# Nanobody substitutions against a PadR family regulator

The target is a PadR family transcriptional regulator from Mycoplasmatota.

Target sequence: MNSQFKKGIIEMCVMAVVSHKDMYGFAVIEQIAREIDVNENTIYPILRRLTTAGYFDTYMEPTGVGAPRKYYRITELGKEKSREYADEWSKFLTGVFKLLGGTQA

Starting nanobody sequence: QVQLQESGGGLVQAGESLRLSCAASGGTFSIDVMGWFRQAPGKEREFVASIMWGRGSTYAMDFVKGRFTISRDNSKNTLYLQMNSLKPEDTAVYYCAAFVEMASDSGYYDLLYWGQGTQVTVSS

All structures here are computed, and their implications for binding are predictions that no experiment has tested.

## Design 1: p.Phe99Arg

Arginine replaces the binder's CDR3 residue Phe99, which lies against target Met60, Arg69 and Lys70. The result is a large predicted loss, and the starting sequence remains the running best. No reliable pose emerges; a positive charge probably fits poorly beside two basic target residues.

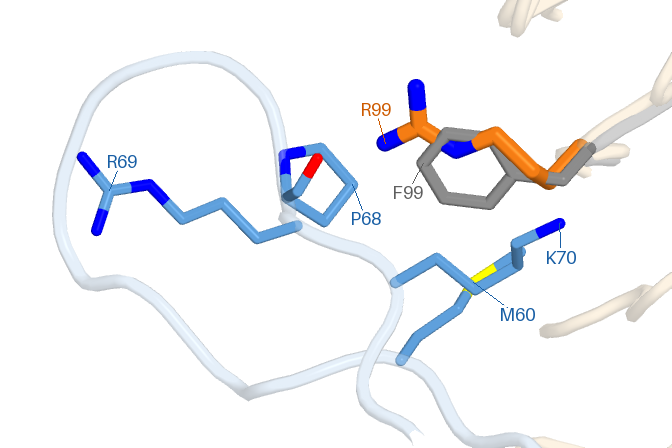
p.Phe99Arg overlaid on the earlier pose, with the old side chain gray, the new one orange, and target Met60, Pro68, Arg69 and Lys70 blue. The close-ups each come from a single predicted structure, whose polar contacts are dashed; the text counts only contacts that most of the models share.

## Design 2: p.Ala103Asn

CDR3 Ala103, which has no consistent target contact, becomes asparagine. Predicted binding is essentially unchanged, and alanine stays. Asn103 finds no partner either, which may explain the indifference, although binder Asp110 stops packing against target Lys70.

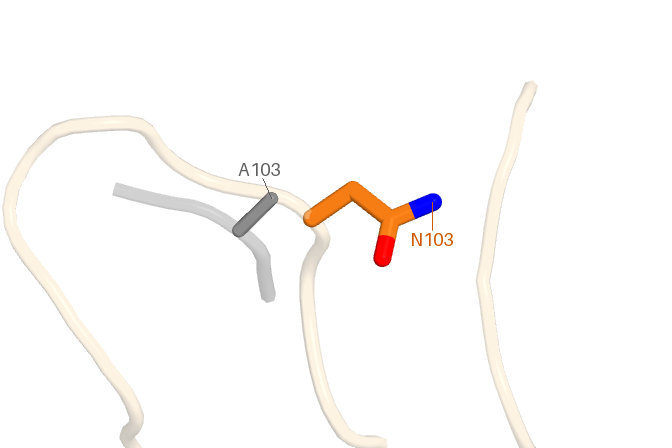
p.Ala103Asn, with no target residue near enough to show.

## Design 3: p.Gly54Arg/p.Phe99Trp/p.Tyr109Ile

Of the three binder residues replaced, only Phe99 steadily touches the target, at Met60, Arg69 and Lys70. The set is expected to hurt and is dropped. The model cannot place this variant with confidence. Tryptophan may be too bulky, but its effect is not isolated.

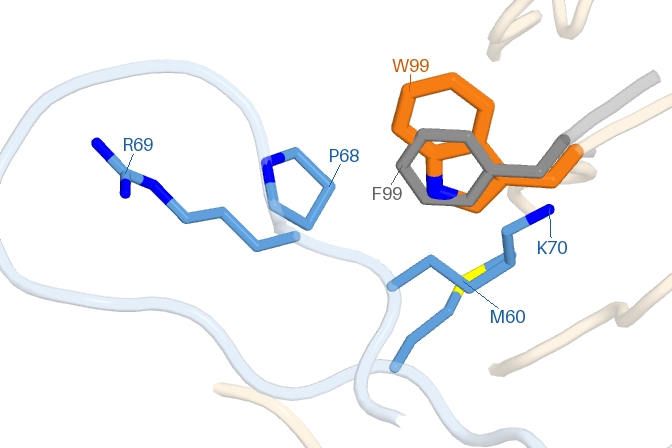
p.Phe99Trp beside target Met60, Pro68, Arg69 and Lys70.

## Design 4: p.Ser50Thr/p.Ser57Val/p.Ala98Arg

In CDR2, Ser50 hydrogen-bonds to the backbone of target Met60, and Ser57 to target Asp57. CDR3 Ala98 only grazes Met60. With all three replaced, the design is expected to be a weaker binder and is set aside. Its pose is uncertain, though valine cannot keep serine's side-chain hydrogen bond and arginine needs much more room than alanine.

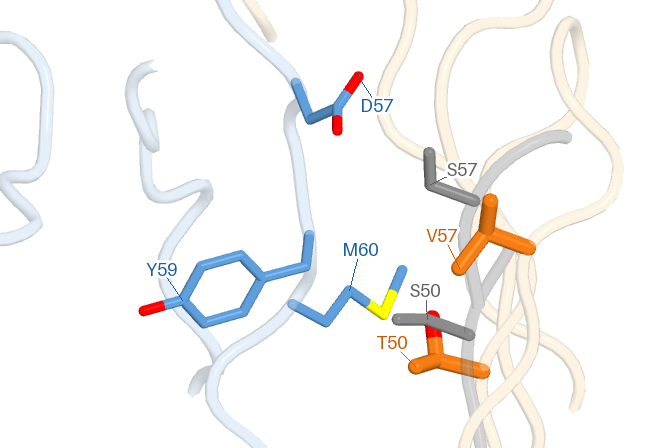
p.Ser50Thr/p.Ser57Val beside target Asp57, Tyr59 and Met60.

## Design 5: p.Val33Thr/p.Gly35Val/p.Ser50Leu

CDR1 Val33 rests against target Tyr59, Met60 and Lys70. Binder Gly35 brushes that methionine, and binder Ser50 bonds to its backbone. Replacing them is expected to hurt badly, so the running best stands. No dependable pose results; the larger residues at 35 and 50 may crowd target Met60, and leucine lacks serine's hydroxyl.

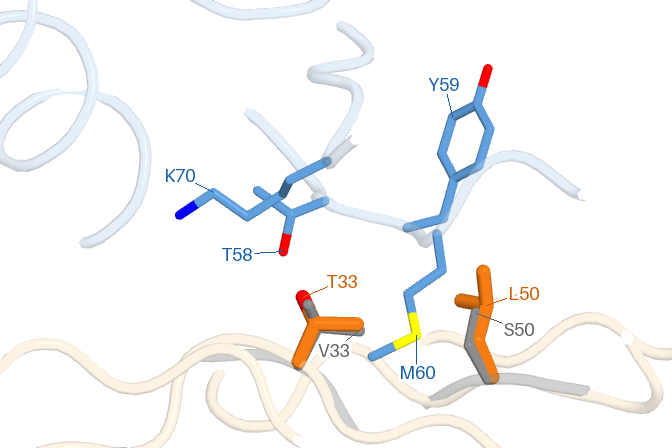
p.Val33Thr/p.Ser50Leu overlaid on the earlier pose, with target Thr58, Tyr59, Met60 and Lys70.

## Design 6: p.Tyr108Arg

Arginine takes the place of CDR3 Tyr108, which contacts target Tyr44 and Arg48. The substitution is predicted to be roughly neutral and is not kept. Arg108 makes no lasting contact, suggesting that the ring contributes little at this stage.

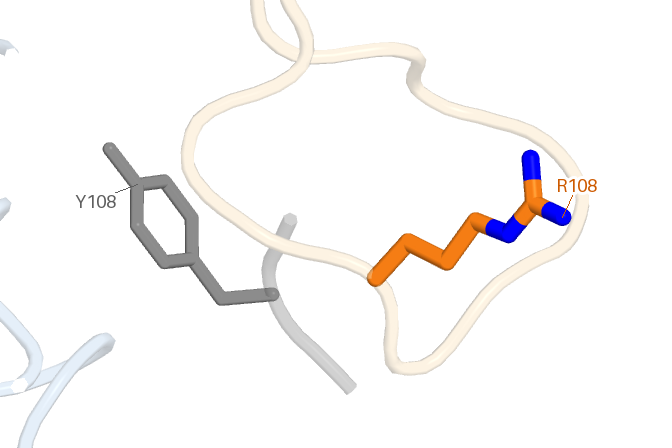
p.Tyr108Arg, with the old binder overlaid on the new pose and no target residue in range.

## Design 7: p.Phe99Tyr

This substitution adds a hydroxyl to the binder ring lying against target Met60, Arg69 and Lys70. It is a predicted gain and becomes the running best. Tyr99 keeps that packing and hydrogen-bonds to the backbone of target Pro68, while binder Asp110 loses its packing against Lys70 but retains the salt bridge. The likely benefit is a polar anchor that preserves the ring's fit.

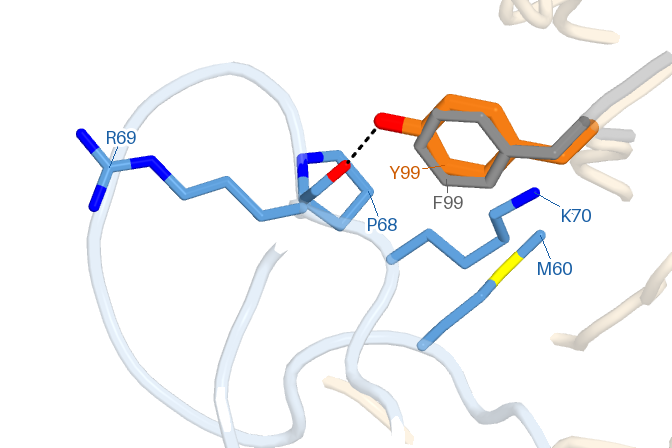
p.Phe99Tyr beside target Met60, Pro68, Arg69 and Lys70.

## Design 8: p.Arg55Gly/p.Tyr99Arg/p.Asp110Glu

Binder Arg55 and Asp110 form salt bridges with target Asp57 and Lys70 respectively, and binder Tyr99 holds its bond to target Pro68. Changing all three brings a large predicted loss, and none is kept. The new contacts cannot be resolved. Arginine at 99 is a likely contributor, given design 1, and glycine cannot form a salt bridge.

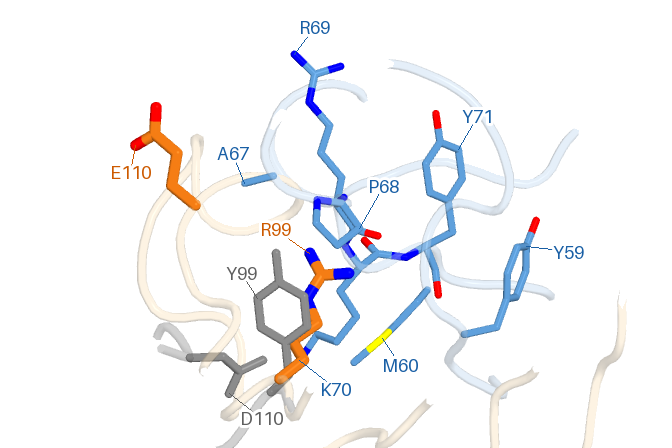
p.Tyr99Arg/p.Asp110Glu overlaid on the earlier pose, with target residues including Met60, Pro68, Arg69 and Lys70.

## Design 9: p.Val33Glu/p.Tyr99Phe/p.Gly107Pro

Binder Val33 and Tyr99 both contact target Met60 and Lys70, while CDR3 Gly107 skims target Arg48. The variant is expected to be a much weaker binder and is discarded. Its placement is unreliable. Beyond undoing design 7, it may force a charge into a closely packed site and constrain CDR3 with proline.

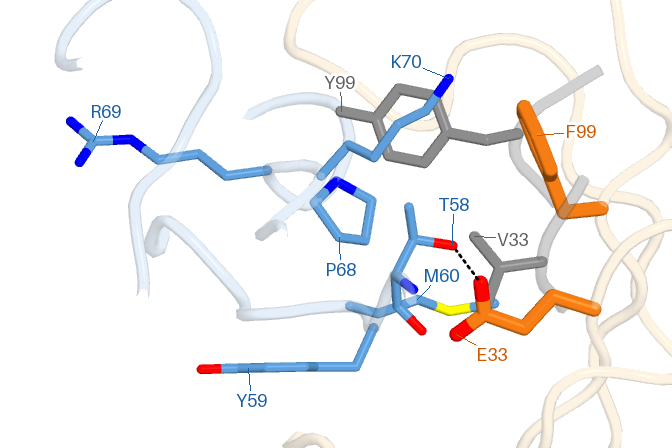
p.Val33Glu/p.Tyr99Phe with target residues including Tyr59, Met60, Pro68 and Lys70.

## Design 10: p.Val33Ala/p.Tyr109Phe/p.Asp110Glu

Binder Val33 sits against target Tyr59, Met60 and Lys70, binder Asp110 pairs with that lysine, and neighboring Tyr109 has no regular partner. Together the substitutions are expected to hurt severely and are dropped. Without a trustworthy pose the cause is unclear, though alanine may leave a gap where valine packs.

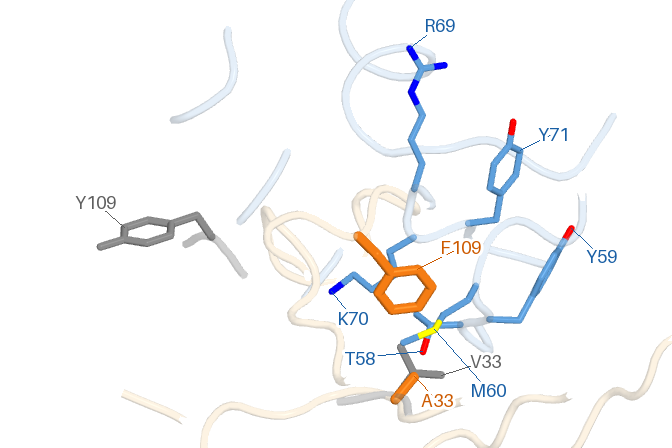
p.Val33Ala/p.Tyr109Phe overlaid on the earlier pose, with target residues including Tyr59, Met60 and Lys70.

## Design 11: p.Tyr99Ser/p.Tyr108Gln/p.Leu112Ile

In CDR3, Tyr99 spans target Met60 and Pro68 to Lys70, Tyr108 lightly touches target Tyr44 and Pro45, and Leu112 covers target Ala67 and Pro68. A predicted loss follows, leaving the running best unchanged. Ser99 scarcely reaches the target, Gln108 has no stable contact, and Ile112 shifts to target Met60. Binder Tyr109 picks up target Glu40, Asn41 and Tyr44, apparently too little compensation for the lost packing.

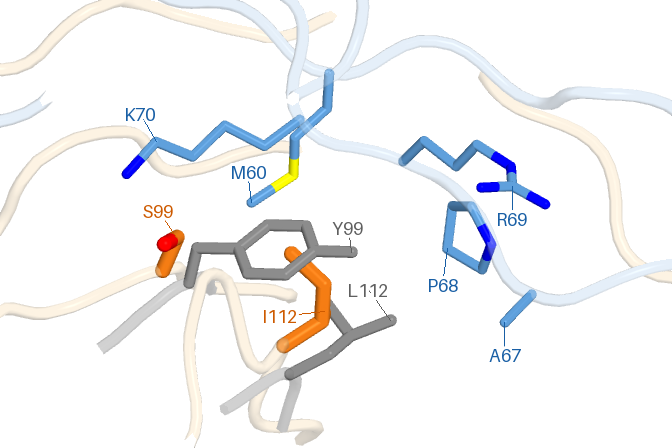
p.Tyr99Ser/p.Leu112Ile beside target Met60 and Ala67 to Lys70.

## Design 12: p.Asp110Glu

Binder Asp110, salt-bridged to target Lys70, is lengthened by one methylene. This is expected to hurt, so aspartate stays. Glu110 keeps the bridge and also packs against the lysine, but binder Tyr99 loses contact with target Arg69. In these surroundings, the longer side chain may disturb the ring's seating.

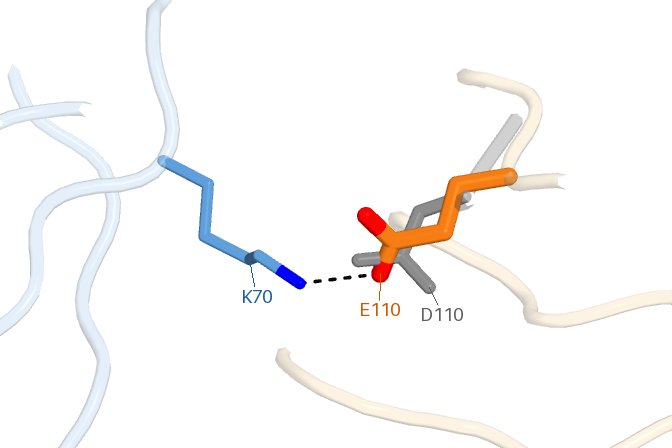
p.Asp110Glu beside target Lys70.

## Design 13: p.Val33Ile/p.Ala97Ile/p.Tyr99Glu

The three binder residues replaced here all press against target Met60. The predicted loss is large, and the set is rejected. No clear binding mode emerges. Two bigger side chains may crowd the methionine, while glutamate removes the aromatic surface beside it.

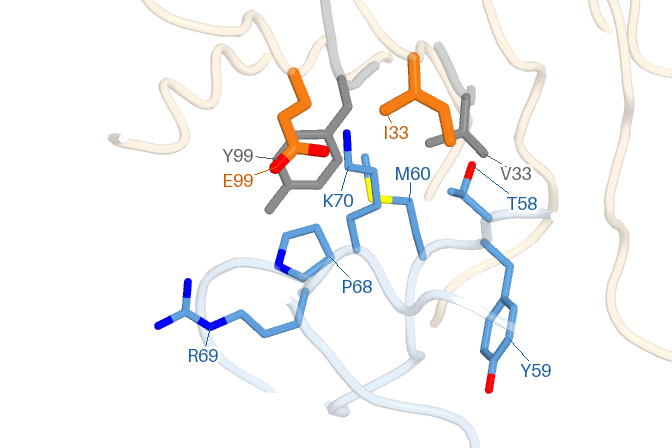
p.Val33Ile/p.Tyr99Glu with target residues including Tyr59, Met60, Pro68 and Lys70.

## Design 14: p.Tyr99Asn

Asparagine replaces binder Tyr99, which contacts target Met60, Arg69 and Lys70 and bonds to the Pro68 backbone. A much weaker binder is expected, and tyrosine is retained. The pose is undetermined, but asparagine is probably too short and polar to reproduce either interaction.

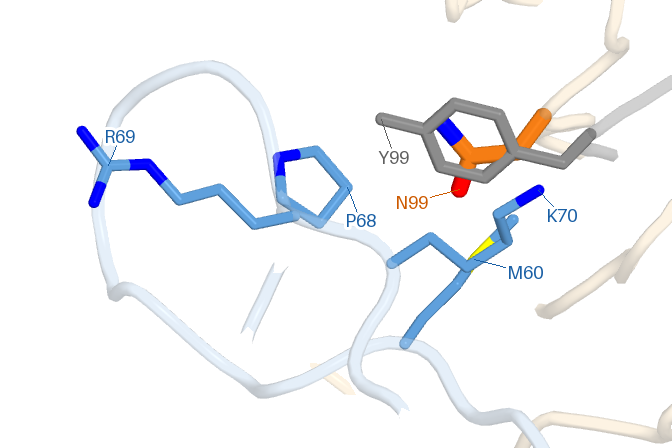
p.Tyr99Asn beside target Met60, Pro68, Arg69 and Lys70.

## Design 15: p.Tyr59Asn/p.Glu101Asp/p.Asp110Glu

The binder's CDR2 Tyr59 lies against the target's own Tyr59 and Pro62. CDR3 Glu101 and Asp110 form salt bridges with target Arg48 and Lys70 respectively. The combination is expected to help and becomes the running best.

Asn59 still touches target Tyr59, and Asp101 packs against target Arg48. Glu110 keeps its bridge, packs against target Tyr44 and Lys70, and hydrogen-bonds to target Tyr72. Since p.Asp110Glu alone is a predicted loss, its companions may either let it settle differently or outweigh its cost.

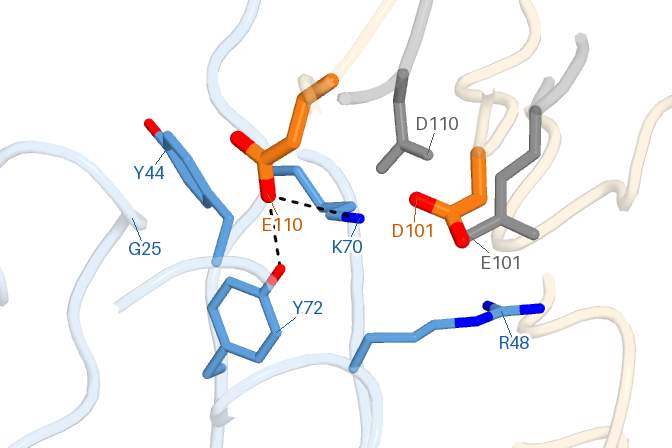
p.Glu101Asp/p.Asp110Glu with target residues including Tyr44, Arg48, Lys70 and Tyr72.

## Design 16: p.Tyr99Arg

In the new running best, binder Tyr99 still engages target Met60 and Pro68 to Lys70. Arginine here is expected to hurt greatly and is not adopted. The model settles on no firm pose, consistent with losing the ring and adding positive charge near target Arg69 and Lys70.

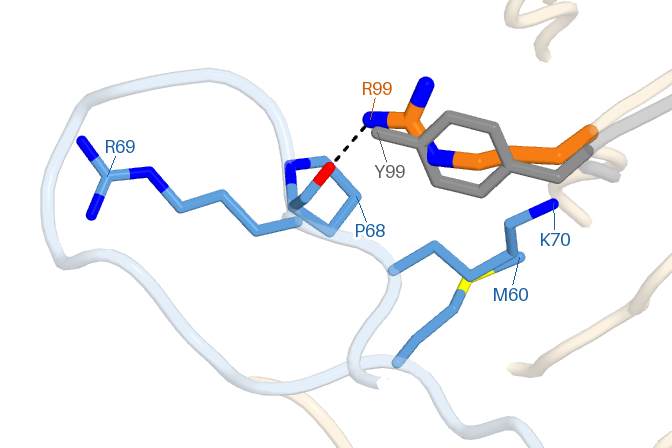
p.Tyr99Arg beside target Met60, Pro68, Arg69 and Lys70.

## Design 17: p.Asp32Glu/p.Ser106Ala/p.Tyr108Phe

CDR1 Asp32 hydrogen-bonds to target Thr58 and pairs with target Lys70. In CDR3, Ser106 grazes target Asn41, and Tyr108 rests on target Tyr44 and Pro45. The substitutions give a large predicted loss and are dropped.

Glu32 retains only the salt bridge, and Ala106 and Phe108 hold no steady contacts. Binder Glu110 loses its bridge, and binder Ala97 and Leu112 lose target Met60 and Ala67 respectively, although binder Tyr109 gains target Glu40 and Asn41. The longer acid or the missing tyrosine hydroxyl may shift the interface.

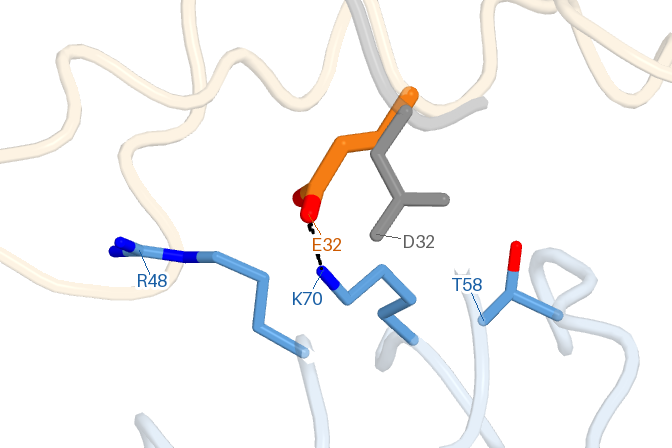
p.Asp32Glu beside target Arg48, Thr58 and Lys70.

## Design 18: p.Phe29Ser/p.Ser104Asp/p.Ser106Ala

CDR1 Phe29 and CDR3 Ser104 have no persistent target contacts, and binder Ser106 only brushes target Asn41. The variant is expected to be a stronger binder and becomes the running best. None of the new residues steadily engages the target, but binder Tyr108 now packs against Asn41 and bonds to it through its own backbone, while binder Leu112 loses target Ala67. An indirect effect on loop shape is plausible; the contacts do not show which substitution matters.

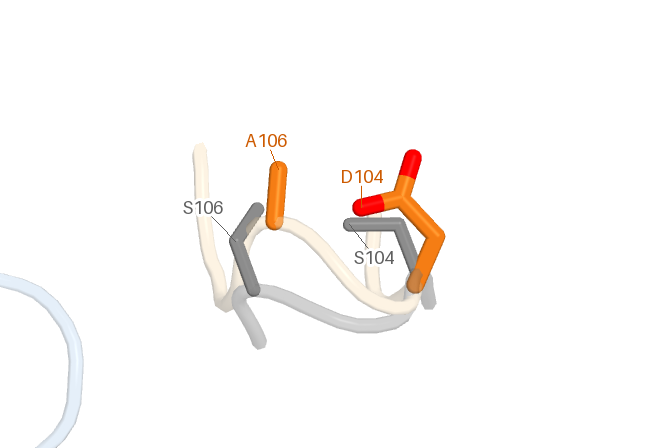
p.Ser104Asp/p.Ser106Ala, with no target residue near enough to show.

## Design 19: p.Asp101Glu

Binder Asp101, which now packs against target Arg48 and forms salt bridges with both it and target Lys70, reverts to glutamate. The predicted loss is large, so aspartate stays. Glu101 keeps both bridges but loses the packing, and binder Tyr108 no longer packs against target Asn41. The shorter acid may fit this version of the loop better, though these modest changes hardly explain so large an effect.

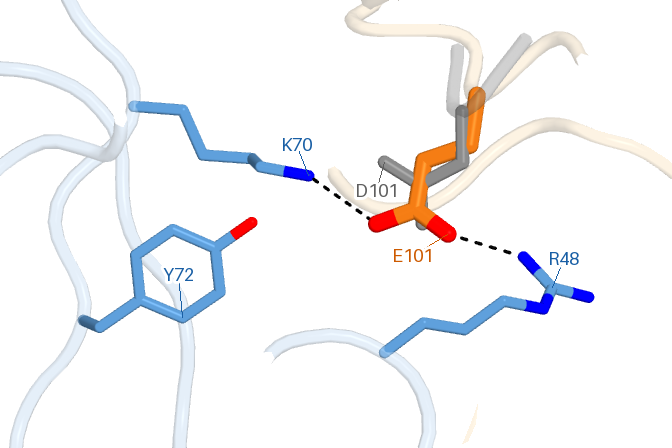
p.Asp101Glu beside target Arg48, Lys70 and Tyr72.

## Combined substitutions: p.Phe29Ser/p.Tyr59Asn/p.Phe99Tyr/p.Glu101Asp/p.Ser104Asp/p.Ser106Ala/p.Asp110Glu

The overall best is design 18, which inherits the substitutions of designs 7 and 15. It is expected to be a much stronger binder than the start, and its interface is modeled with confidence.

Final nanobody sequence: QVQLQESGGGLVQAGESLRLSCAASGGTSSIDVMGWFRQAPGKEREFVASIMWGRGSTNAMDFVKGRFTISRDNSKNTLYLQMNSLKPEDTAVYYCAAYVDMADDAGYYELLYWGQGTQVTVSS

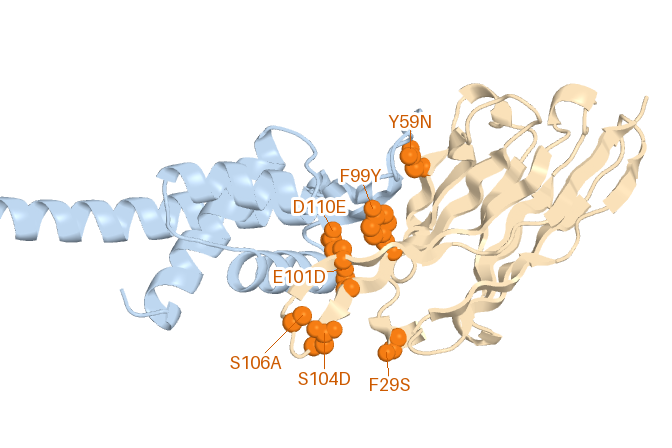
The final complex, with the target pale blue, the binder pale orange and side chains that differ from the start as orange spheres.

## What this target wants from a binder

The predictions favor tyrosine at binder position 99, with its ring against target Met60, Arg69 and Lys70 and a hydrogen bond to the Pro68 backbone. Around target Met60 they favor keeping the binder's compact Val33, Gly35, Ser50 and Ala97, although these are varied only in combinations. Binder Phe37, Leu112 and Trp114 supply hydrophobic cover for target Pro68, while binder Arg55 and Ser57 give target Asp57 polar partners.

Target Arg48 and Lys70 are best met by acids of particular lengths: binder Asp32, Asp101 and Glu110, the last favored only alongside Asn59 and Asp101.

The clearest things to avoid, by prediction, are arginine or asparagine at binder position 99 and glutamate at 101 in the final loop. Added bulk around target Met60 and loss of the CDR2 serines also look unfavorable, on less direct evidence.